Interviewer: The target is dihydrofolate reductase from Bacillota.

Target sequence: MSISADLRRFRQLTEGRVVILGRKTLETFPGGRPLKNRTNIILTTNPDFHAVGAVAIHSEQALFELLRQYPRESLCVIGGASVYRLLLPYCDTARVTKTLTTVPADAFFPDLDAMESWRVCAQSEIFEENGLRFRYDDYVNLTPRSF

Starting minibinder sequence: MSPEERERAYREMVAYANKKLDSLKAFMAENPDPEGIQMLAWGAYRVFRAVARFTPDRELKERAFAQGREDFVRKFGTKYLDLLDEAIRRVLAQ

Backbone model:
Amino acid sequence: MSISADLRRFRQLTEGRVVILGRKTLETFPGGRPLKNRTNIILTTNPDFHAVGAVAIHSEQALFELLRQYPRESLCVIGGASVYRLLLPYCDTARVTKTLTTVPADAFFPDLDAMESWRVCAQSEIFEENGLRFRYDDYVNLTPRSF
Amino acid sequence: MSPEERERAYREMVAYANKKLDSLKAFMAENPDPEGIQMLAWGAYRVFRAVARFTPDRELKERAFAQGREDFVRKFGTKYLDLLDEAIRRVLAQ
Repeated sequence: MSISADLRRFRQLTEGRVVILGRKTLETFPGGRPLKNRTNIILTTNPDFHAVGAVAIHSEQALFELLRQYPRESLCVIGGASVYRLLLPYCDTARVTKTLTTVPADAFFPDLDAMESWRVCAQSEIFEENGLRFRYDDYVNLTPRSF
Repeated sequence: MSPEERERAYREMVAYANKKLDSLKAFMAENPDPEGIQMLAWGAYRVFRAVARFTPDRELKERAFAQGREDFVRKFGTKYLDLLDEAIRRVLAQ
């Protein structure tokens, strides 16, 4: 997958919305700072954690209380692995980029194809950029939980 | 790893890095605003982190990073080199 295509799609999907992420994912951002033009909600078990420009949440209960205040369509879960494990059962859709060329993985995301509750509902054409082949798969959650 | 396997891995790492960094340059041309620069910096970190996963060999990683950096400067100049250097530094510190 082209990094340019990935960043363009990520910006398009998340700009102006509410992004939910863990502390380790925040630390991958330059300077460890929240993404601009988004509401950043950071889930962490560290009670002393603070991030200027972001909302730090220290428990699952507090997180769900906060998330109820937003339209569901404005919520984006962007990782990492523990945040995905917690929130994926509640998500309506997932947008996954499938790389069709053998390359090292740079993050863990649950295998939705192995989950009964998730079904592919749309697939893009196969794109090739800089010798890499990739495809966008959209999934729908057949049984989303409510919070 | 044999010398031949090491050299093949190195060439694959450099080719991967060059391809991804060329793509980042194109992104930056389309997204010159402060958020775009933030995304570029994040992208560069992710590129070098992915290159680092080809091997646990620190010396090989450093060689591949240095070559990718040199190739980028040769092609695109030094305008955003500080972002690449910071990304490399962050990855090598892990």

Designer: Every structure and effect described here comes from computational prediction rather than measurement.

Interviewer: The first design puts I37V and R49S into the binder's second helix. Is it predicted to hold the target more tightly than the start?

Designer: The start has no reliable placement on the target, so I37 and R49 have no assignable partners. Seemingly not; the modelled grip loosens. The variant's placement is also uncertain, so contacts cannot explain the cost of trimming a hydrophobic side chain and removing a positive charge. The start remains the reference, our best design so far.

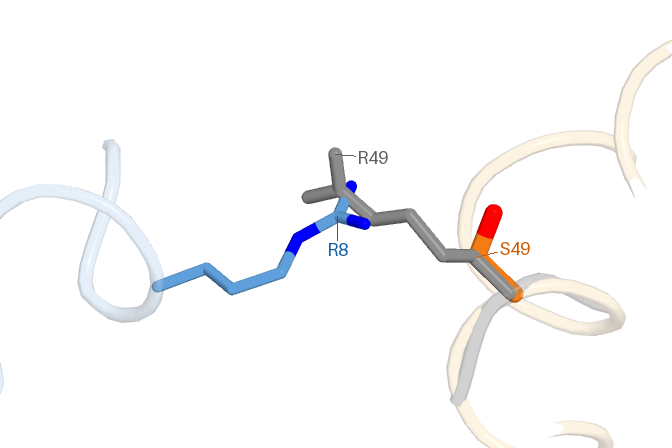
R49S is shown near target R8, with the old binder laid onto the new pose, the old side chain gray, the new one orange and target residues blue. Throughout, dashed lines are the polar contacts of just the one model drawn; the discussion ignores those that don't recur across predictions.

Interviewer: E35Q and R46S remove opposite charges from that helix, again with no known partners. Does predicted binding rise?

Designer: No, it falls. Neither Q35 nor S46 can be placed against the target with confidence, and their effects cannot be separated.

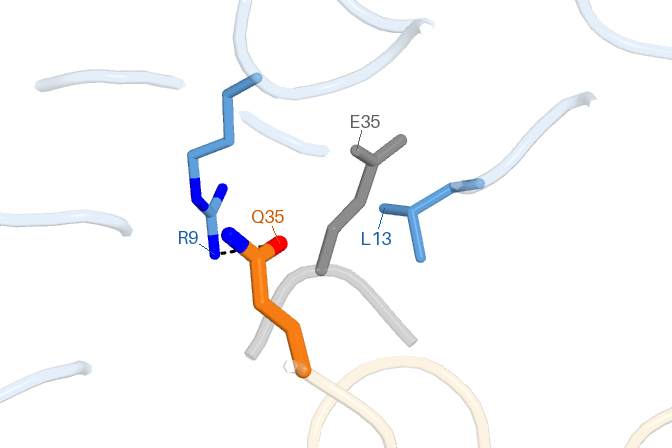
E35Q is shown with target R9 and L13, the old binder superimposed on the new pose.

Interviewer: Q38V and G43Y also sit in helix 2, their original contacts unknown. How do they alter the computed interaction?

Designer: It is diminished. A polar amide becomes a branched hydrocarbon and glycine becomes a bulky aromatic residue, but without a trustworthy complex I cannot say which matters.

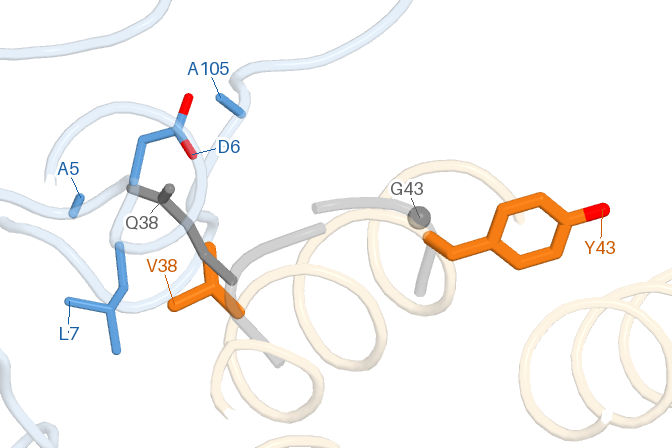
Q38V and G43Y appear with target A5, D6, L7 and A105, the old binder laid onto the new pose.

Interviewer: Take E35N with F54D, in the same helix and also without established partners. Is the modelled hold tighter?

Designer: Apparently not; it loosens. Position 35 loses its charge and position 54 trades a hydrophobic ring for an acid. The binding arrangement stays unresolved, as does the cause, and the start is still the reference.

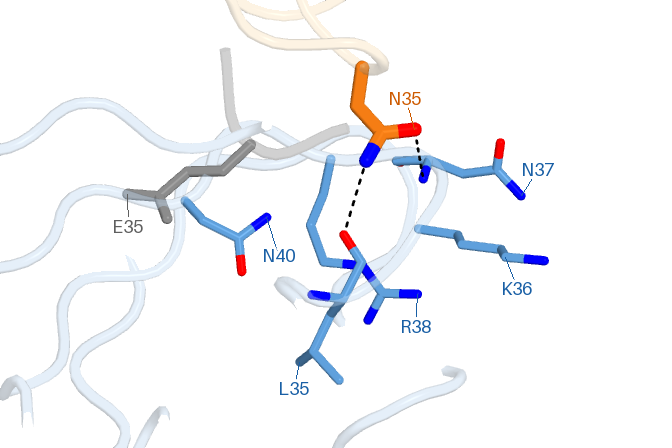
E35N appears with target L35, K36, N37 and R38, the old binder overlaid on the new pose.

Interviewer: K19R in helix 1 and R90K in helix 4 each exchange one basic residue for another, with no dependable contacts beforehand. Does predicted binding rise?

Designer: Yes, by a large margin, and the binder now adopts a well-defined position. Its K90 hydrogen bonds to the backbone of target E27 and F29, while R19 has no steady partner on the target. Lysine's compact charged tip may suit the backbone carbonyls where that target helix gives way to a loop. R19 could still help through the binder's fold, so the credit belongs to the pair. This design becomes the reference.

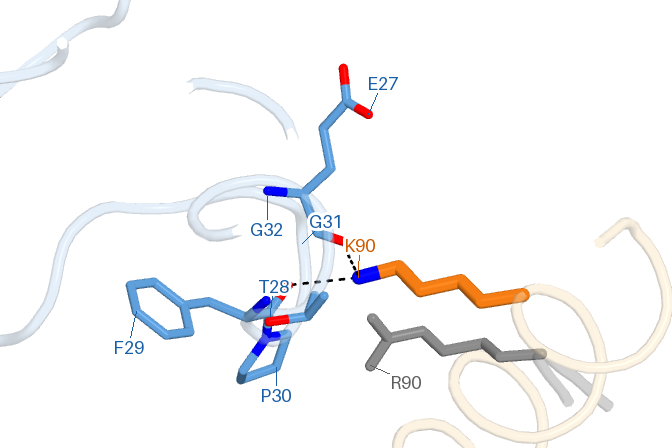
R90K is shown beside the target stretch from E27 to G32.

Interviewer: Next come K20G and E35D. In helix 1, binder K20 hydrogen bonds to the backbone of target M1. Binder E35 rests against target R11 and K36, forms salt bridges with R11 and R38, hydrogen bonds to N37 and lies near the like-charged E15. How does the modelled interaction change?

Designer: It is enhanced, and both substitutions carry forward. G20 only grazes target I3. D35 keeps the salt bridges and R11 packing, still near E15, but gives up K36 and N37. Elsewhere, binder S23 gains a hydrogen bond to target S4, and binder F27 and V47 settle against target R11 and I3, respectively. The binder may be seating itself better overall, though this design cannot show which substitution is responsible.

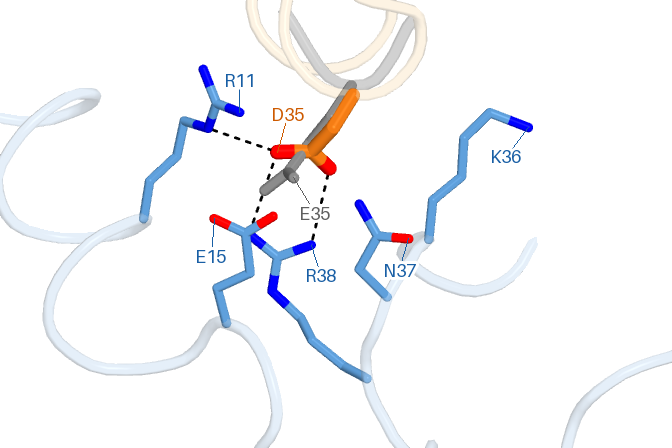
E35D is shown among target R11, E15, K36, N37 and R38.

Interviewer: Binder R46, in helix 2, lies against target I3 and forms a salt bridge with D6. Is the R46N variant expected to hold on more tightly?

Designer: Seemingly not; its predicted grip loosens. N46 makes no lasting target contact. Binder S23 trades its hydrogen bonding with target S4 for packing there and a hydrogen bond to N130, and binder F27 leaves target R11. Asparagine probably lacks both the length to cover I3 and the charge to pair with D6. R46 stays.

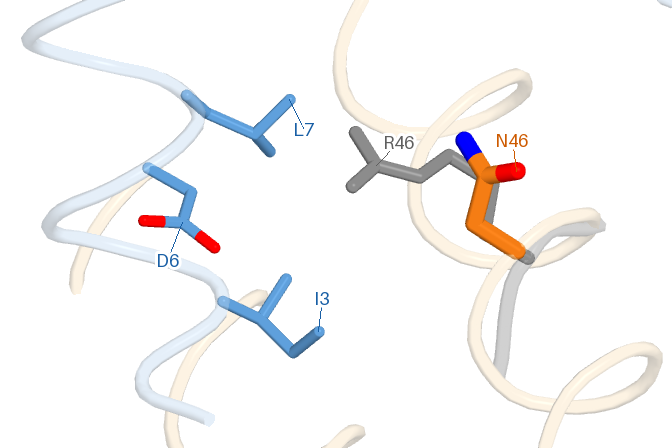
R46N is shown with target I3, D6 and L7.

Interviewer: Now Q38M with M39Y, in helix 2. Binder Q38 touches target P30 and L35 and hydrogen bonds to the backbone of P34 and K36. Binder M39 nestles against target L7, F10 and R11. Does computed binding rise?

Designer: No, it falls sharply. M38 still touches P30 and L35, but the backbone hydrogen bonds vanish. Y39 keeps L7 and R11 and hydrogen bonds to target R38, while losing F10. Binder W42 gains target P30, but binder F27 and D35 lose their packing against R11, and binder P34 parts from target K36. Methionine cannot replace the amide's bonding, and tyrosine may be too bulky for its site. Either could drive the loss, and neither is kept.

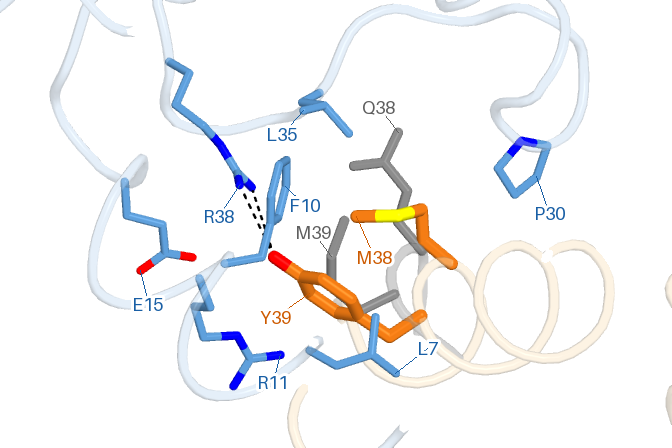
Q38M and M39Y are shown with target L7, F10, R11, P30, L35 and R38.

Interviewer: Binder D33, in the loop before helix 2, forms a salt bridge with target R11, and Q38 holds the target loop as before. How do D33Q and Q38R alter the predicted interaction?

Designer: It is greatly diminished, and the binder no longer has a credible placement. Judging from the reference, Q33 would forfeit the charge pairing, while arginine at 38 would bring bulk and positive charge to a target loop already carrying R33, K36 and R38.

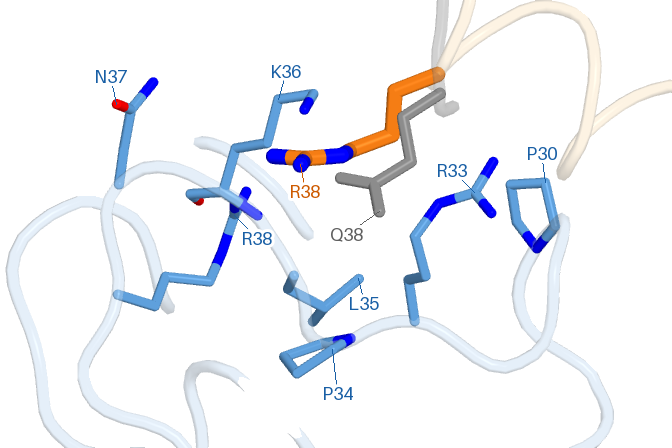
Q38R appears with target P30 and R33 through R38, the variant laid onto the earlier design's pose.

Interviewer: Consider F27L and M39Q. Binder F27, in helix 1, covers target S4, L7, R8 and R11, and binder M39 meets L7, F10 and R11. Is the modelled grip tighter?

Designer: Seemingly not; it loosens drastically, leaving no reliable contacts to read. Both original residues lie along the same target helix. Shrinking one and making the other polar plausibly weakens a shared hydrophobic patch, though their individual costs are unknown.

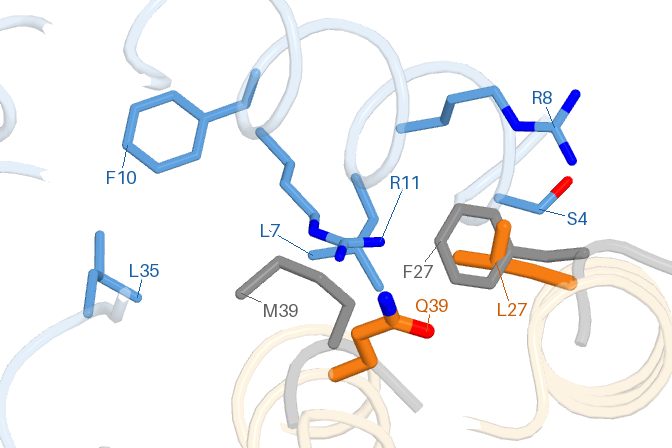
F27L and M39Q are shown with target S4, L7, R8, F10, R11 and L35.

Interviewer: D33E lengthens the binder acid paired with target R11, and V47E replaces a helix 2 valine resting on target I3. Does predicted binding rise?

Designer: No, it drops steeply. E33 has no steady target contact, and E47 only brushes I3. Binder P34 also loses target K36, and binder W42 loses target L7. The salt bridge may depend on aspartate's shorter reach, and a carboxylate is probably a poor neighbour for isoleucine. I cannot divide the loss between them. The reference is unchanged.

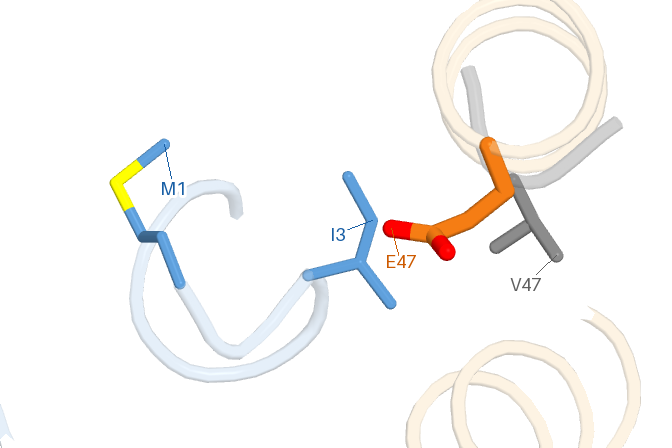
V47E is shown with target M1 and I3.

Interviewer: M39L alone changes the binder methionine lying against target L7, F10 and R11. What happens to the computed interaction?

Designer: It is enhanced, making this the reference. L39 packs against F10 and R11 but no longer L7. Binder D35 gains packing with target K36, while binder F27 loses R11. Those exchanges do not clearly explain the gain. Perhaps leucine, hydrophobic like methionine but less flexible, sacrifices less freedom on binding while avoiding tyrosine's bulk and glutamine's polarity.

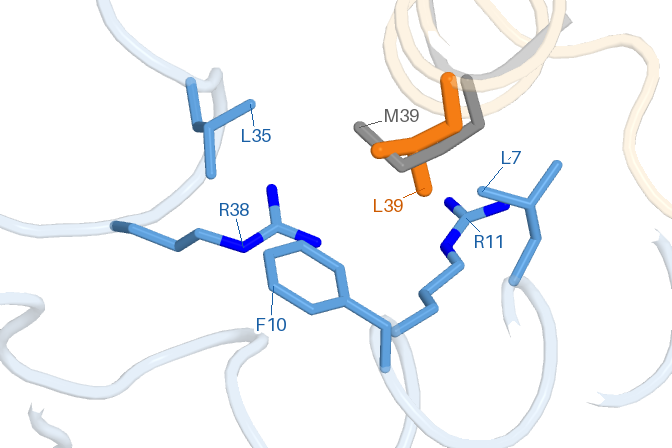
M39L is shown with target L7, F10, R11, L35 and R38.

Interviewer: Binder Y16, in helix 1, has no persistent target contact. Is the Y16I variant predicted to hold on more tightly?

Designer: Seemingly not; its modelled grip stays similar. I16 does not engage the target either, although binder S23 gains a hydrogen bond to the backbone of target I3. The position probably tolerates the change because it lies outside the interface. The reference keeps Y16.

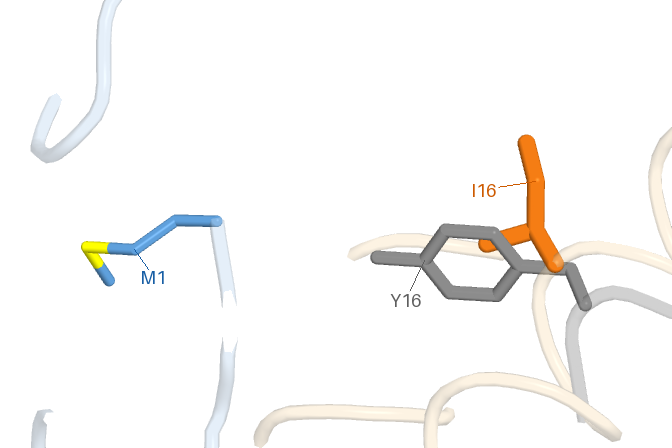
Y16I is shown with target M1.

Interviewer: D35E restores the starting glutamate. Binder D35 currently touches target R11 and K36 and forms salt bridges with R11 and R38, close to E15. Does predicted binding rise?

Designer: No, it stays about flat, so D35 remains. E35 retains those contacts, adds packing against target E15 and N37, and hydrogen bonds to N37. Binder S23 also gains a hydrogen bond to target S2. Either acid seems adequate for the arginines, with the extra contacts perhaps offset by repulsion from E15. This hints that K20G mattered in the earlier gain alongside E35D, though position 39 has changed since.

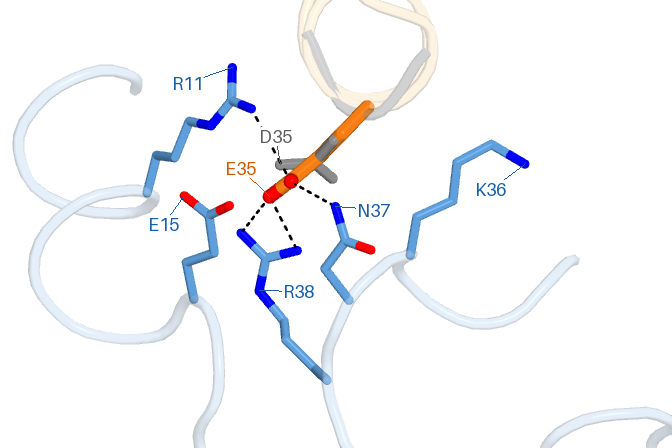
D35E is shown among target R11, E15, K36, N37 and R38.

Interviewer: Binder F27 now lies against target S4, L7 and R8, and binder R46 still meets I3 and pairs with D6. How do F27I and R46V alter the modelled interaction?

Designer: It is severely diminished, and no dependable complex remains. Valine cannot make the D6 salt bridge, echoing R46N, and isoleucine may not cover the target helix as a flat ring does. Both are also less favourable in helices, so the binder's own structure could contribute.

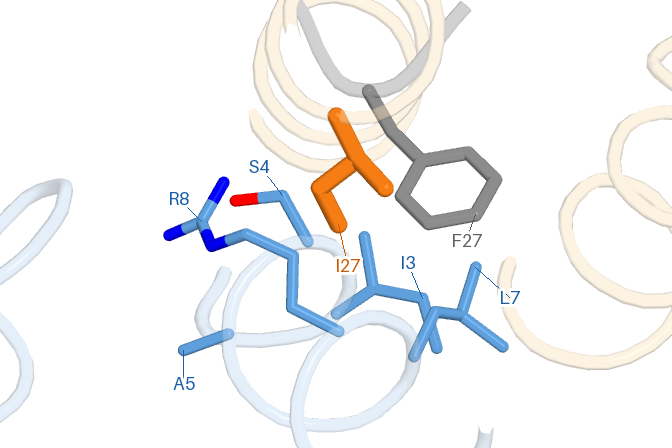
F27I appears with target I3, S4, A5, L7 and R8, the variant laid onto the earlier design's pose.

Interviewer: Which design ranks highest overall?

Designer: The one carrying K19R, K20G, E35D, M39L and R90K. It is predicted to bind far better than the start, with a confidently modelled interface.

Its sequence is: MSPEERERAYREMVAYANRGLDSLKAFMAENPDPDGIQLLAWGAYRVFRAVARFTPDRELKERAFAQGREDFVRKFGTKYLDLLDEAIRKVLAQ

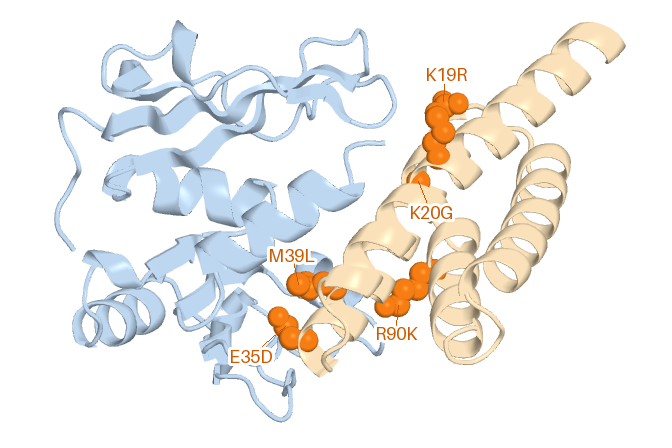
The whole final complex is shown with the target pale blue, the binder pale orange and the side chains that differ from the start as orange spheres.

Interviewer: What does this target want from a binder?

Designer: The predictions favor hydrophobic cover for the target helix bearing I3, L7 and F10. Binder L24 and V47 meet I3, aromatic F27 lies over L7, and L39 meets F10. Binder W42 spans target L7, F10, T28 and F29 and hydrogen bonds to T28, although neither it nor L24 is varied here.

Around that patch, they favor complementary charges: binder R46 for target D6, E30 for R8, D33 for R11, and either acid at 35 for R11 and R38. They also favor polar side chains that reach the target's backbone, with binder Q38 bonding to P34 and K36, K90 to E27 and F29, and E86 to G31.

The clearest single-substitution evidence supports leucine at 39 and arginine at 46. Paired substitutions argue, with less certainty about each position, against losing the ring at 27, replacing the aspartate at 33 or the glutamine at 38, putting a bulky or polar residue at 39, or placing an acid at 47 beside target I3.